Antibody mutations against bacterial ribosomal protein bS16

The target was the bacterial small ribosomal subunit protein bS16: MLRIRLQRFGTKNEPTYRLVVAEQHIRRDGRFVEVLGHYNPSARGKATPLVINVERVDHWIKLGAQPSDTAKSLVKRARATIKA

The starting antibody Fv, with its heavy chain (HC) and light chain (LC) each numbered sequentially, was: VH: QVQLTESGPGLVAPSQSLSITCTVSGFSLTDYNVHWVRQPPGKGLEWLVVIYRVGTTEYNSALKSRLSISKDNSKSQVFLKMNSLQTDDTAMYYCARDNETFYWGQGTTLTVSS VL: DIELTQSPATLSVTPGDSVSLSCRASQSVSGFLHWYQQKSHESPRLLIKYANELESGIPSRFSGSGSGTDFTLSINSVETEDFGMYFCQQEYSSEWTFGGGTKLEIK

Structure prediction before any mutation:
């Protein structure tokens, strides 16, 4: 089963994240199939904290991928930004 | 040692079909996605197709009616087929591994000429 | 398809110069843009992924910046080994597309 979830990157004090699609049995920081977005909760200035390719997210959901609760929240936030 | 080696017919007549094989070593096709990309002589790169490690595929929309990709994980081979070849399909054809690290094969030349 | 326009087409420099190469997308690719180097008779080599992430093993004189539609590859103090072609590539759509390239050549 494919999952859409966050994968941690960055440093201990400045973590950043990738939104990825991967198999459920793969460890959270393991291999992925595709990178769907970037999340930097500490972004400042001109840097954008959340970038999600919502069309690619929809593509993988159509193919049966299940987003985590956190991924669902971030995707909802990204869609709202596009509509505004 | 990671390697991707493309092998194909080299020269093909117009209207014929192409079959190129990418043989990989040093990694498993269940762990990495594989792409095909071509480069006409003296020109830029054109992406053709991907087969994901999970087996799904996506095609360049302009070429999708002429392309197919498949793989045999146990033989470590990825196959590209292209129908209805024309002279402007003449190019260097690369396979490339993708997942965390991008790694290209050395390429194989296809010439489409009578 | 998302078109990538690279400028300039050719950039002639002396080793030691610092340069910037431009890539402009016909629509936003957000941060899903990569930079490759291709030397004569060689396969492309990844330099920068996701606009600004330096690939492992690539010299720190290379850096990338930009988001949305406008992206820049910078080379601080060009070395003789840096001459060749540079391509940007996007993966925001489900299809890779590449820019036409910038040739970096010795002046």
């Amino acid at each position: 089963m494919l999952r859409i979830r966050l994968q941690r990157f960055g440093t201990k004090n400045e973590p950043t994240y990738r939104l990825v699609v991967a198999e459920q049995h793969i460890r959270r920081d393991g291999r992925f199939v595709e990178v769907l977005g970037h999340y930097n909760p500490s972004a400042r200035g001109k840097a954008t904290p959340l970038v999600i390719n919502v069309e690619r997210v929809d593509h993988w959901i159509k193919l049966g991928a299940q987003p985590s609760d956190t991924a669902k929240s971030l995707v909802k936030r990204a869609r709202a930004t596009i509509k505004a | 040692q990671v390697q991707l080696t493309e092998s194909g017919p080299g020269l093909v007549a117009p209207s014929q079909s192409l079959s190129i094989t990418c043989t990989v070593s040093g990694f498993s096709l269940t762990d990495y996605n594989v792409h095909w990309v071509r480069q006409p002589p003296g020109k830029g790169l054109e992406w053709l197709v991907v087969i994901y490690r999970v087996g799904t595929t996506e095609y360049n929309s302009a070429l999708k009616s002429r392309l197919s990709i498949s793989k045999d994980n146990s033989k470590s081979q990825v196959f590209l087929k292209m129908n209805s070849l024309q002279t402007d399909d003449t190019a260097m054809y690369y396979c490339a591994r993708d997942n965390e690290t991008f790694y290209w094969g050395q390429g194989t030349t296809l010439t489409v000429s009578s | 398809d998302i078109e990538l326009t690279q400028s300039p087409a050719t950039l002639s420099v002396t080793p030691g110069d610092s340069v910037s190469l431009s890539c402009r997308a016909s629509q936003s690719v957000s941060g899903f843009l990569h930079w490759y180097q291709q030397k004569s008779h060689e396969s492309p080599r990844l330099l920068i992924k996701y606009a600004n992430e330096l690939e492992s093993g690539i010299p720190s004189r290379f850096s990338g910046s930009g988001s949305g539609t406008d992206f820049t590859l910078s080379i601080n103090s060009v070395e003789t080994e840096d001459f060749g072609m540079y391509f940007c590539q996007q993966e925001y759509s489900s299809e890779w597309t590449f820019g036409g390239g910038t040739k970096l050549e010795i002046k």

All structures and binding changes here were computed rather than measured, reflecting how a predictive model judged each variant's interface.

The first candidate was HC R53G + LC S30W, and its predicted affinity fell far below that of the starting design. HC R53, in CDR-H2, had formed a salt bridge with target E23, rested against target R31 and hydrogen-bonded to the backbone of target F32. LC S30, in CDR-L1, had only grazed target V51. The mutant could not be placed reliably on the target, so there were no new contacts to inspect. Removing the arginine side chain or adding a bulky tryptophan could each have done the damage. The starting design remained the current lead.

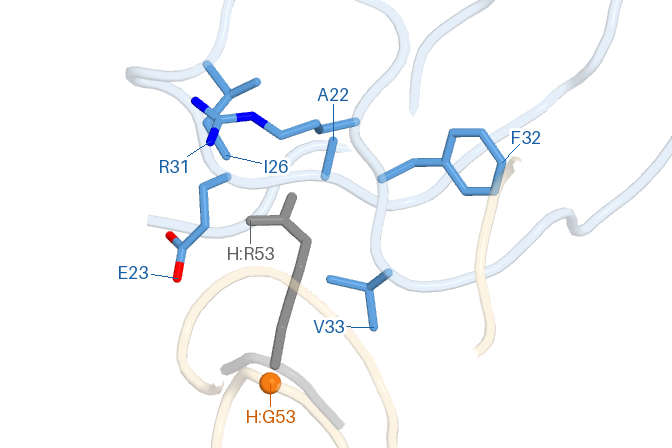
HC R53G is shown near target E23, R31 and F32, with the old side chain gray, the new one orange and target residues blue. These views use one predicted model apiece and draw its polar contacts as dashes; the text follows the consensus of the predictions, so the two can differ.

With LC G31S installed, the antibody was predicted to be an equivalent binder. Glycine at this CDR-L1 position had brushed target V51, and the small serine side chain did no more than that. The mutation was not kept.

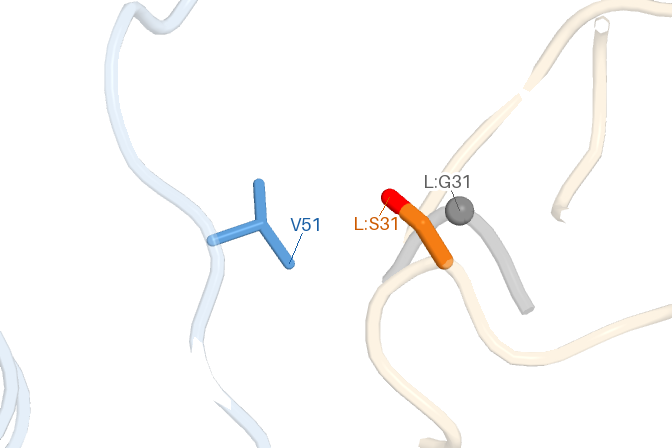
LC G31S is shown beside target V51.

Next came LC E91R, and predicted binding improved greatly. The CDR-L3 glutamate had made only glancing contact with target N53, whereas the arginine hydrogen-bonded to it through its own backbone. Further along the loop, LC S93 gained a hydrogen bond to target E55, and LC W96 settled against target R56. Since these contacts did not use the arginine side chain, the mutation may have worked by seating the whole loop better, perhaps helped by removing a negative charge from a loop facing target E55. This candidate became the current lead.

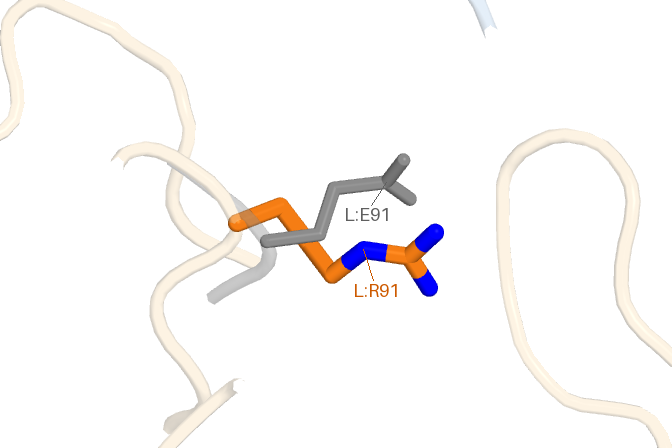
LC E91R is shown with no target residue close enough to be drawn.

For HC Y52G + LC Y92W, the affinity prediction was a steep decline from the current lead. HC Y52 had lain against target V33 and W60 while hydrogen-bonding to target R56. LC Y92 had leaned on target N53 and bonded to it through its own backbone. No trustworthy arrangement of the complex emerged afterward. Glycine could supply neither the ring nor the hydroxyl of HC Y52, which made it a plausible cause, but its effect was not separated from the tryptophan's. Both mutations were dropped.

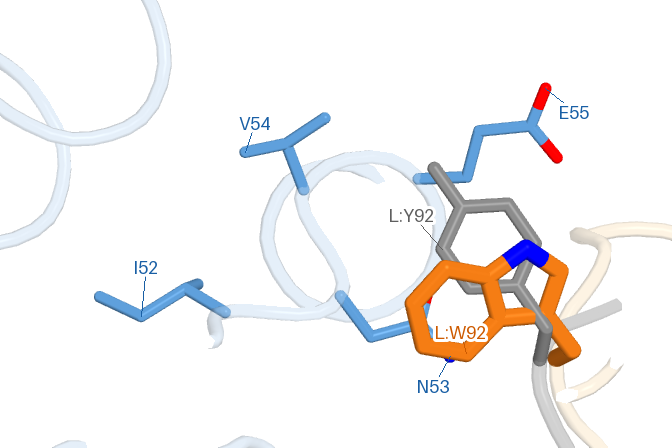
LC Y92W is shown with target I52, N53, V54 and E55.

Carrying HC N99S, the antibody was expected to bind about as well as the current lead. Both asparagine and serine at this CDR-H3 position sat against target F32, so the smaller side chain apparently sufficed. The hydrogen bond from LC S93 to target E55 disappeared without evident cost. The lead stayed as it was.

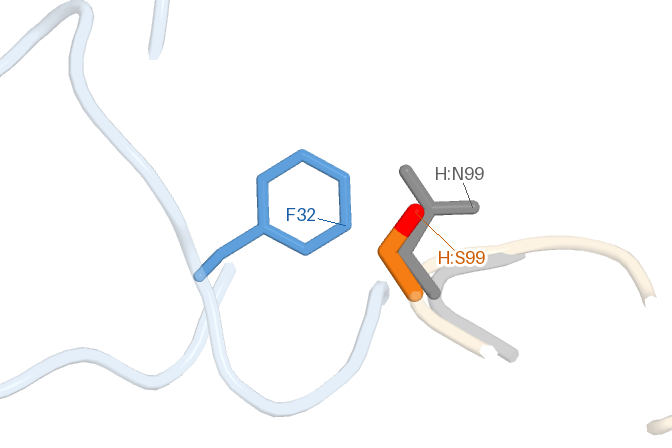
HC N99S is shown next to target F32.

When the mutation was LC W96S, modelled binding worsened. The CDR-L3 tryptophan had packed against target R56, but serine made no lasting contact with the target, and LC S93 again lost its bond to target E55. That bond had just proved dispensable, so the missing ring was the likelier explanation: a flat aromatic face makes a good partner for an arginine side chain. The tryptophan was retained.

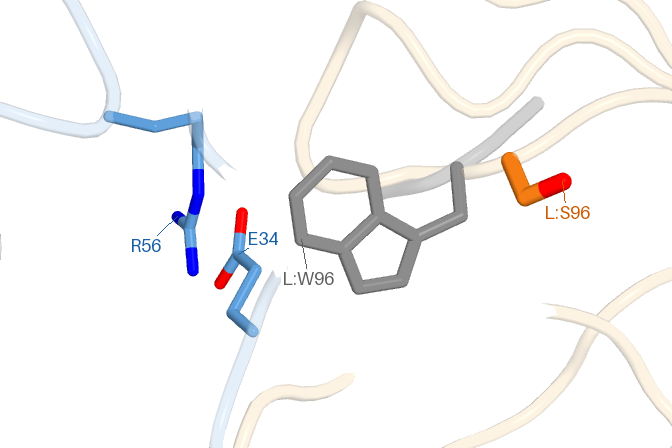
LC W96S is shown with target E34 and R56.

The predicted affinity of LC Y92K was an improvement over the current lead. Lysine preserved the backbone hydrogen bond to target N53 and exchanged the tyrosine's packing on that residue for a salt bridge with target E55. LC F32 also picked up contact with target I52. A long, positively charged side chain seemed to suit this acidic spot better than a ring did. The candidate became the current lead, now carrying LC E91R + LC Y92K.

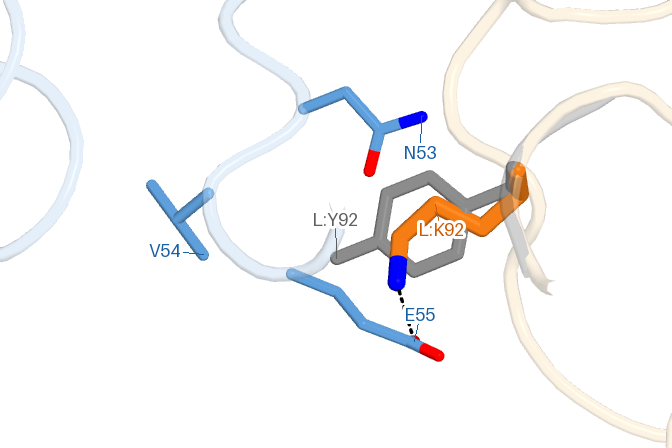
LC Y92K is shown alongside target N53, V54 and E55.

With HC Y52D + HC R53F in place, the antibody was predicted to be a far poorer binder. Aspartate still touched target W60, but lacked the tyrosine's contact with target V33 and its hydrogen bond to target R56. Phenylalanine nestled against target L2, V33 and W60, giving up the arginine's bonds to target E23 and the backbone of target F32.

The changes spread further. HC N33 lost its hydrogen bond to the backbone of target V33, HC V54 left target E23, and HC E58 lost its bond to target H59, although HC N99 gained a backbone-to-backbone bond with target V35. This suggested that the heavy chain had shifted, though neither mutation could be blamed individually. The pair was discarded.

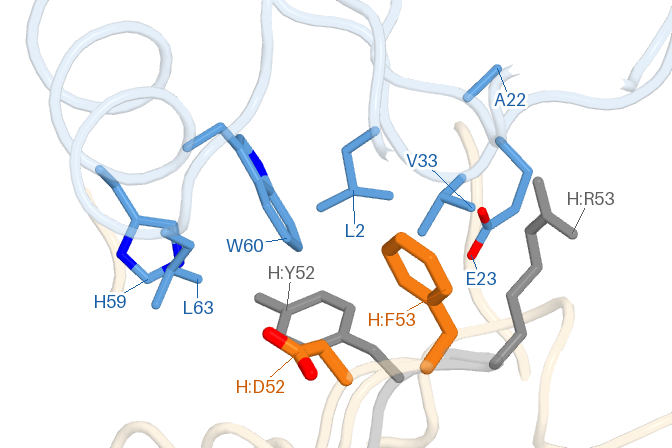
HC Y52D + HC R53F is shown among target L2, E23, V33, H59 and W60.

Then it was the turn of LC W96F, and predicted binding held. Phenylalanine lay against target R56 as tryptophan had. Set beside the serine result, this suggested that a smaller aromatic ring was enough for the job. The current lead kept its tryptophan.

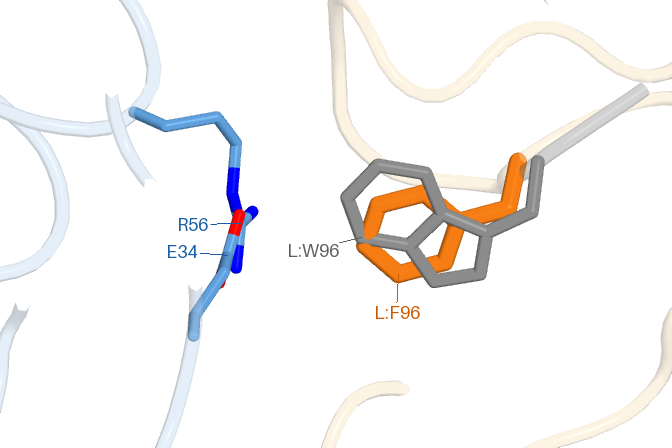
LC W96F is shown with target E34 and R56.

For LC S30N + LC G31S, computed affinity showed no real departure from the current lead. Asparagine turned a faint touch on target V51 into proper packing, and serine skimmed the same valine, where glycine had made no consistent contact in this lead. These small polar additions apparently offered little to a hydrophobic partner, and neither was carried forward.

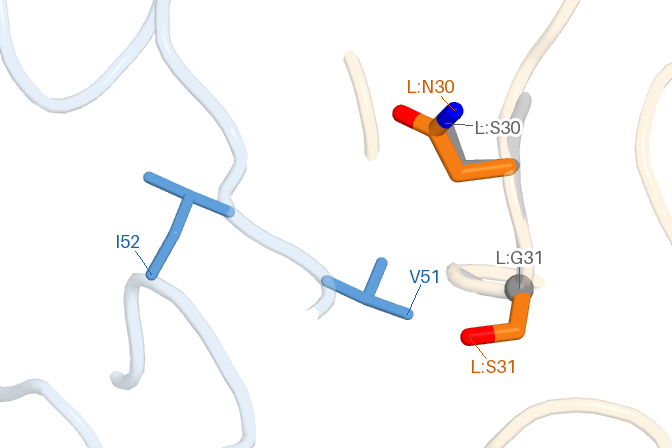
LC S30N + LC G31S is shown near target V51 and I52.

With LC W96E installed, the antibody was modelled as an inferior binder. One might have expected glutamate to pair with target R56, but it found no stable target contact, and the ring's packing was gone. LC R91 and LC S93 lost their hydrogen bonds to target N53 and E55, respectively, and LC F32 withdrew from target I52, while LC K92 gained packing against target N53. Together with serine and phenylalanine, this pointed to a need for ring-like bulk rather than opposite charge. The mutation was rejected.

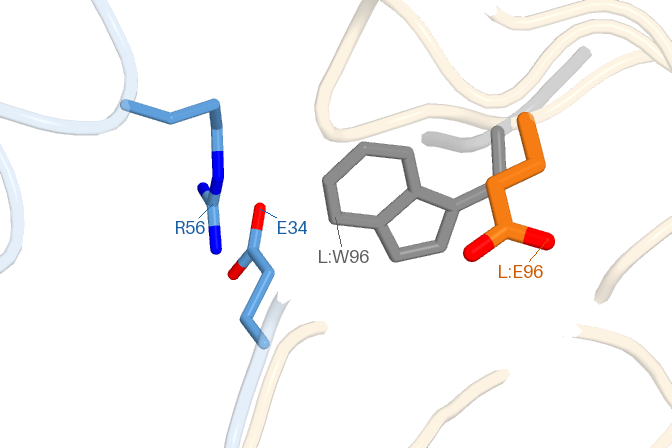
LC W96E is shown with target E34 and R56.

In the case of LC F32W, predicted binding stayed level. The CDR-L1 phenylalanine had covered target L36, G37, V51, I52 and N53. Tryptophan extended to target V35 and H38 but let go of target I52, and HC E100 lost contact with target F32. The larger ring seemed to redistribute the packing without improving it, so the lead was unchanged.

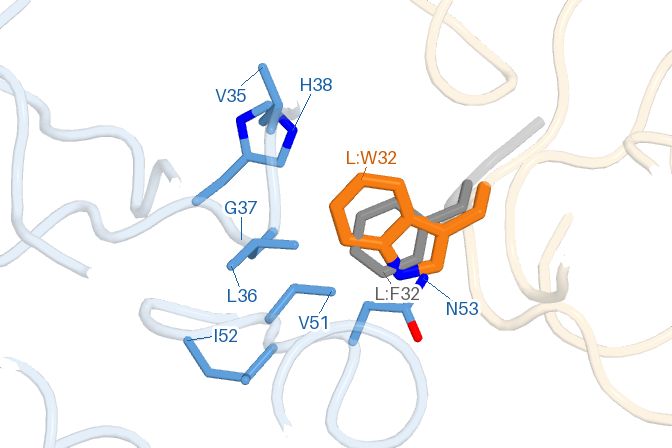
LC F32W is shown among target V35, L36, H38, V51, I52 and N53.

The affinity predicted for LC E53R was about that of the current lead. This CDR-L2 glutamate had formed a salt bridge with target R18 in the starting design, but by now it merely brushed target H38. Arginine packed more fully against that histidine, and a close approach between the positive charges of LC K49 and target R18 went away. The contacts did not explain why this brought no gain. The mutation was left behind.

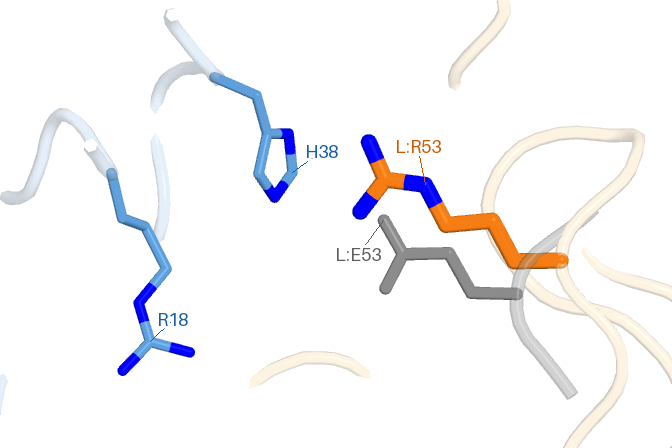
LC E53R is shown near target R18 and H38.

Given LC Y50R, the antibody was expected to be a comparable binder. Arginine kept the CDR-L2 tyrosine's packing against target H38 and added a hydrogen bond to it. HC E100 also bonded to that histidine, but lost its salt bridge with target R18 and its contact with target F32. Meanwhile, HC E58 stopped packing against target H59 and came near the similarly charged target E34. Gains and losses may have cancelled, and the lead stood.

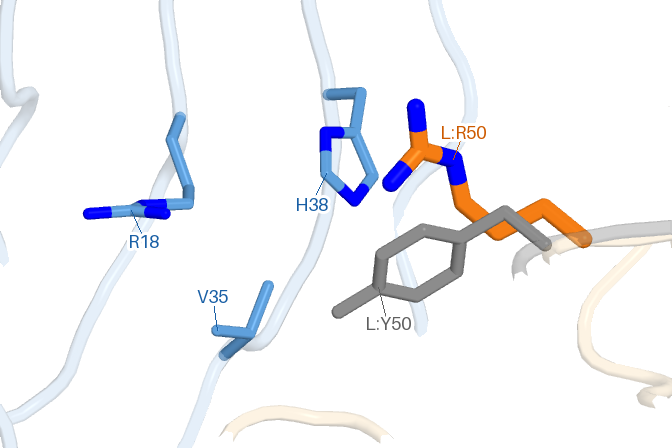
LC Y50R is shown with target R18, V35 and H38.

When the candidate was HC R53L + LC G31R, predicted binding improved. Leucine kept the hydrophobic contact with target V33 while surrendering the salt bridge to target E23 and the hydrogen bond to the backbone of target F32. The new LC R31 reached target V51, which glycine had not steadily touched. Elsewhere, the backbone of HC T30 gained a hydrogen bond to target R31, while packing was lost between HC E58 and target H59, HC E100 and target F32, and LC F32 and target L36.

Either mutation, or both, could have supplied the gain. The salt bridge to target E23 was evidently dispensable in this setting, so its loss alone probably did not explain the earlier pairs containing HC R53G and HC R53F. This candidate became the current lead.

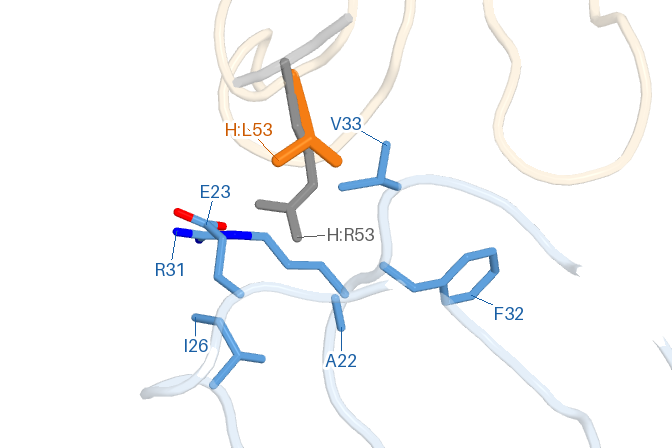
HC R53L is shown near target E23, R31, F32 and V33.

The best design overall therefore carried HC R53L + LC G31R + LC E91R + LC Y92K. It was predicted to bind far better than the starting antibody, with a confidently modelled interface.

Its sequence was: VH: QVQLTESGPGLVAPSQSLSITCTVSGFSLTDYNVHWVRQPPGKGLEWLVVIYLVGTTEYNSALKSRLSISKDNSKSQVFLKMNSLQTDDTAMYYCARDNETFYWGQGTTLTVSS VL: DIELTQSPATLSVTPGDSVSLSCRASQSVSRFLHWYQQKSHESPRLLIKYANELESGIPSRFSGSGSGTDFTLSINSVETEDFGMYFCQQRKSSEWTFGGGTKLEIK

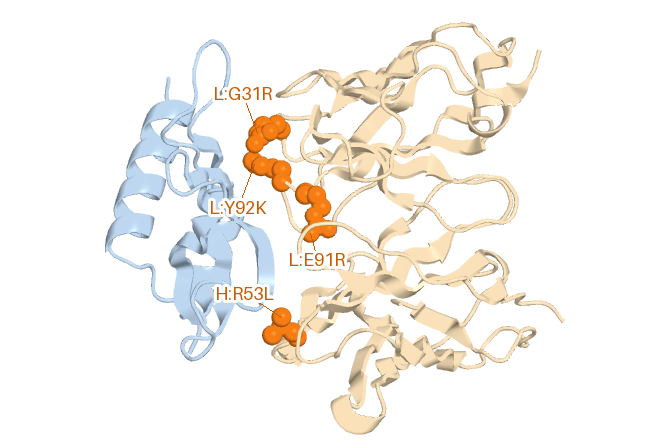
The whole final complex is shown with the target pale blue, the antibody pale orange and the side chains that differ from the start as orange spheres.

So what did bS16 want from a binder? The predictions spoke most clearly about CDR-L3. They favored arginine at LC 91 and lysine at LC 92, with both backbones bonded to target N53 and the lysine paired with target E55, plus an aromatic ring at LC 96 against target R56. In CDR-H2, the favored design kept HC Y52 against target V33, W60 and R56. Leucine at HC 53, on target V33, was favored jointly with arginine at LC 31, on target V51. Around these, the acidic HC D31, HC E58 and HC E100 met target R31, R56 and R18, respectively, though none was tested by mutation.

The predictions accepted either ring tried at LC 32 and were indifferent to the substitutions at HC 99, LC 50 and LC 53. They argued against glutamate at LC 91 and against a small or acidic residue at LC 96. Less certainly, because the evidence came from paired mutations, they also argued against removing the ring at HC 52, putting glycine or phenylalanine at HC 53, or placing tryptophan at LC 30 or LC 92.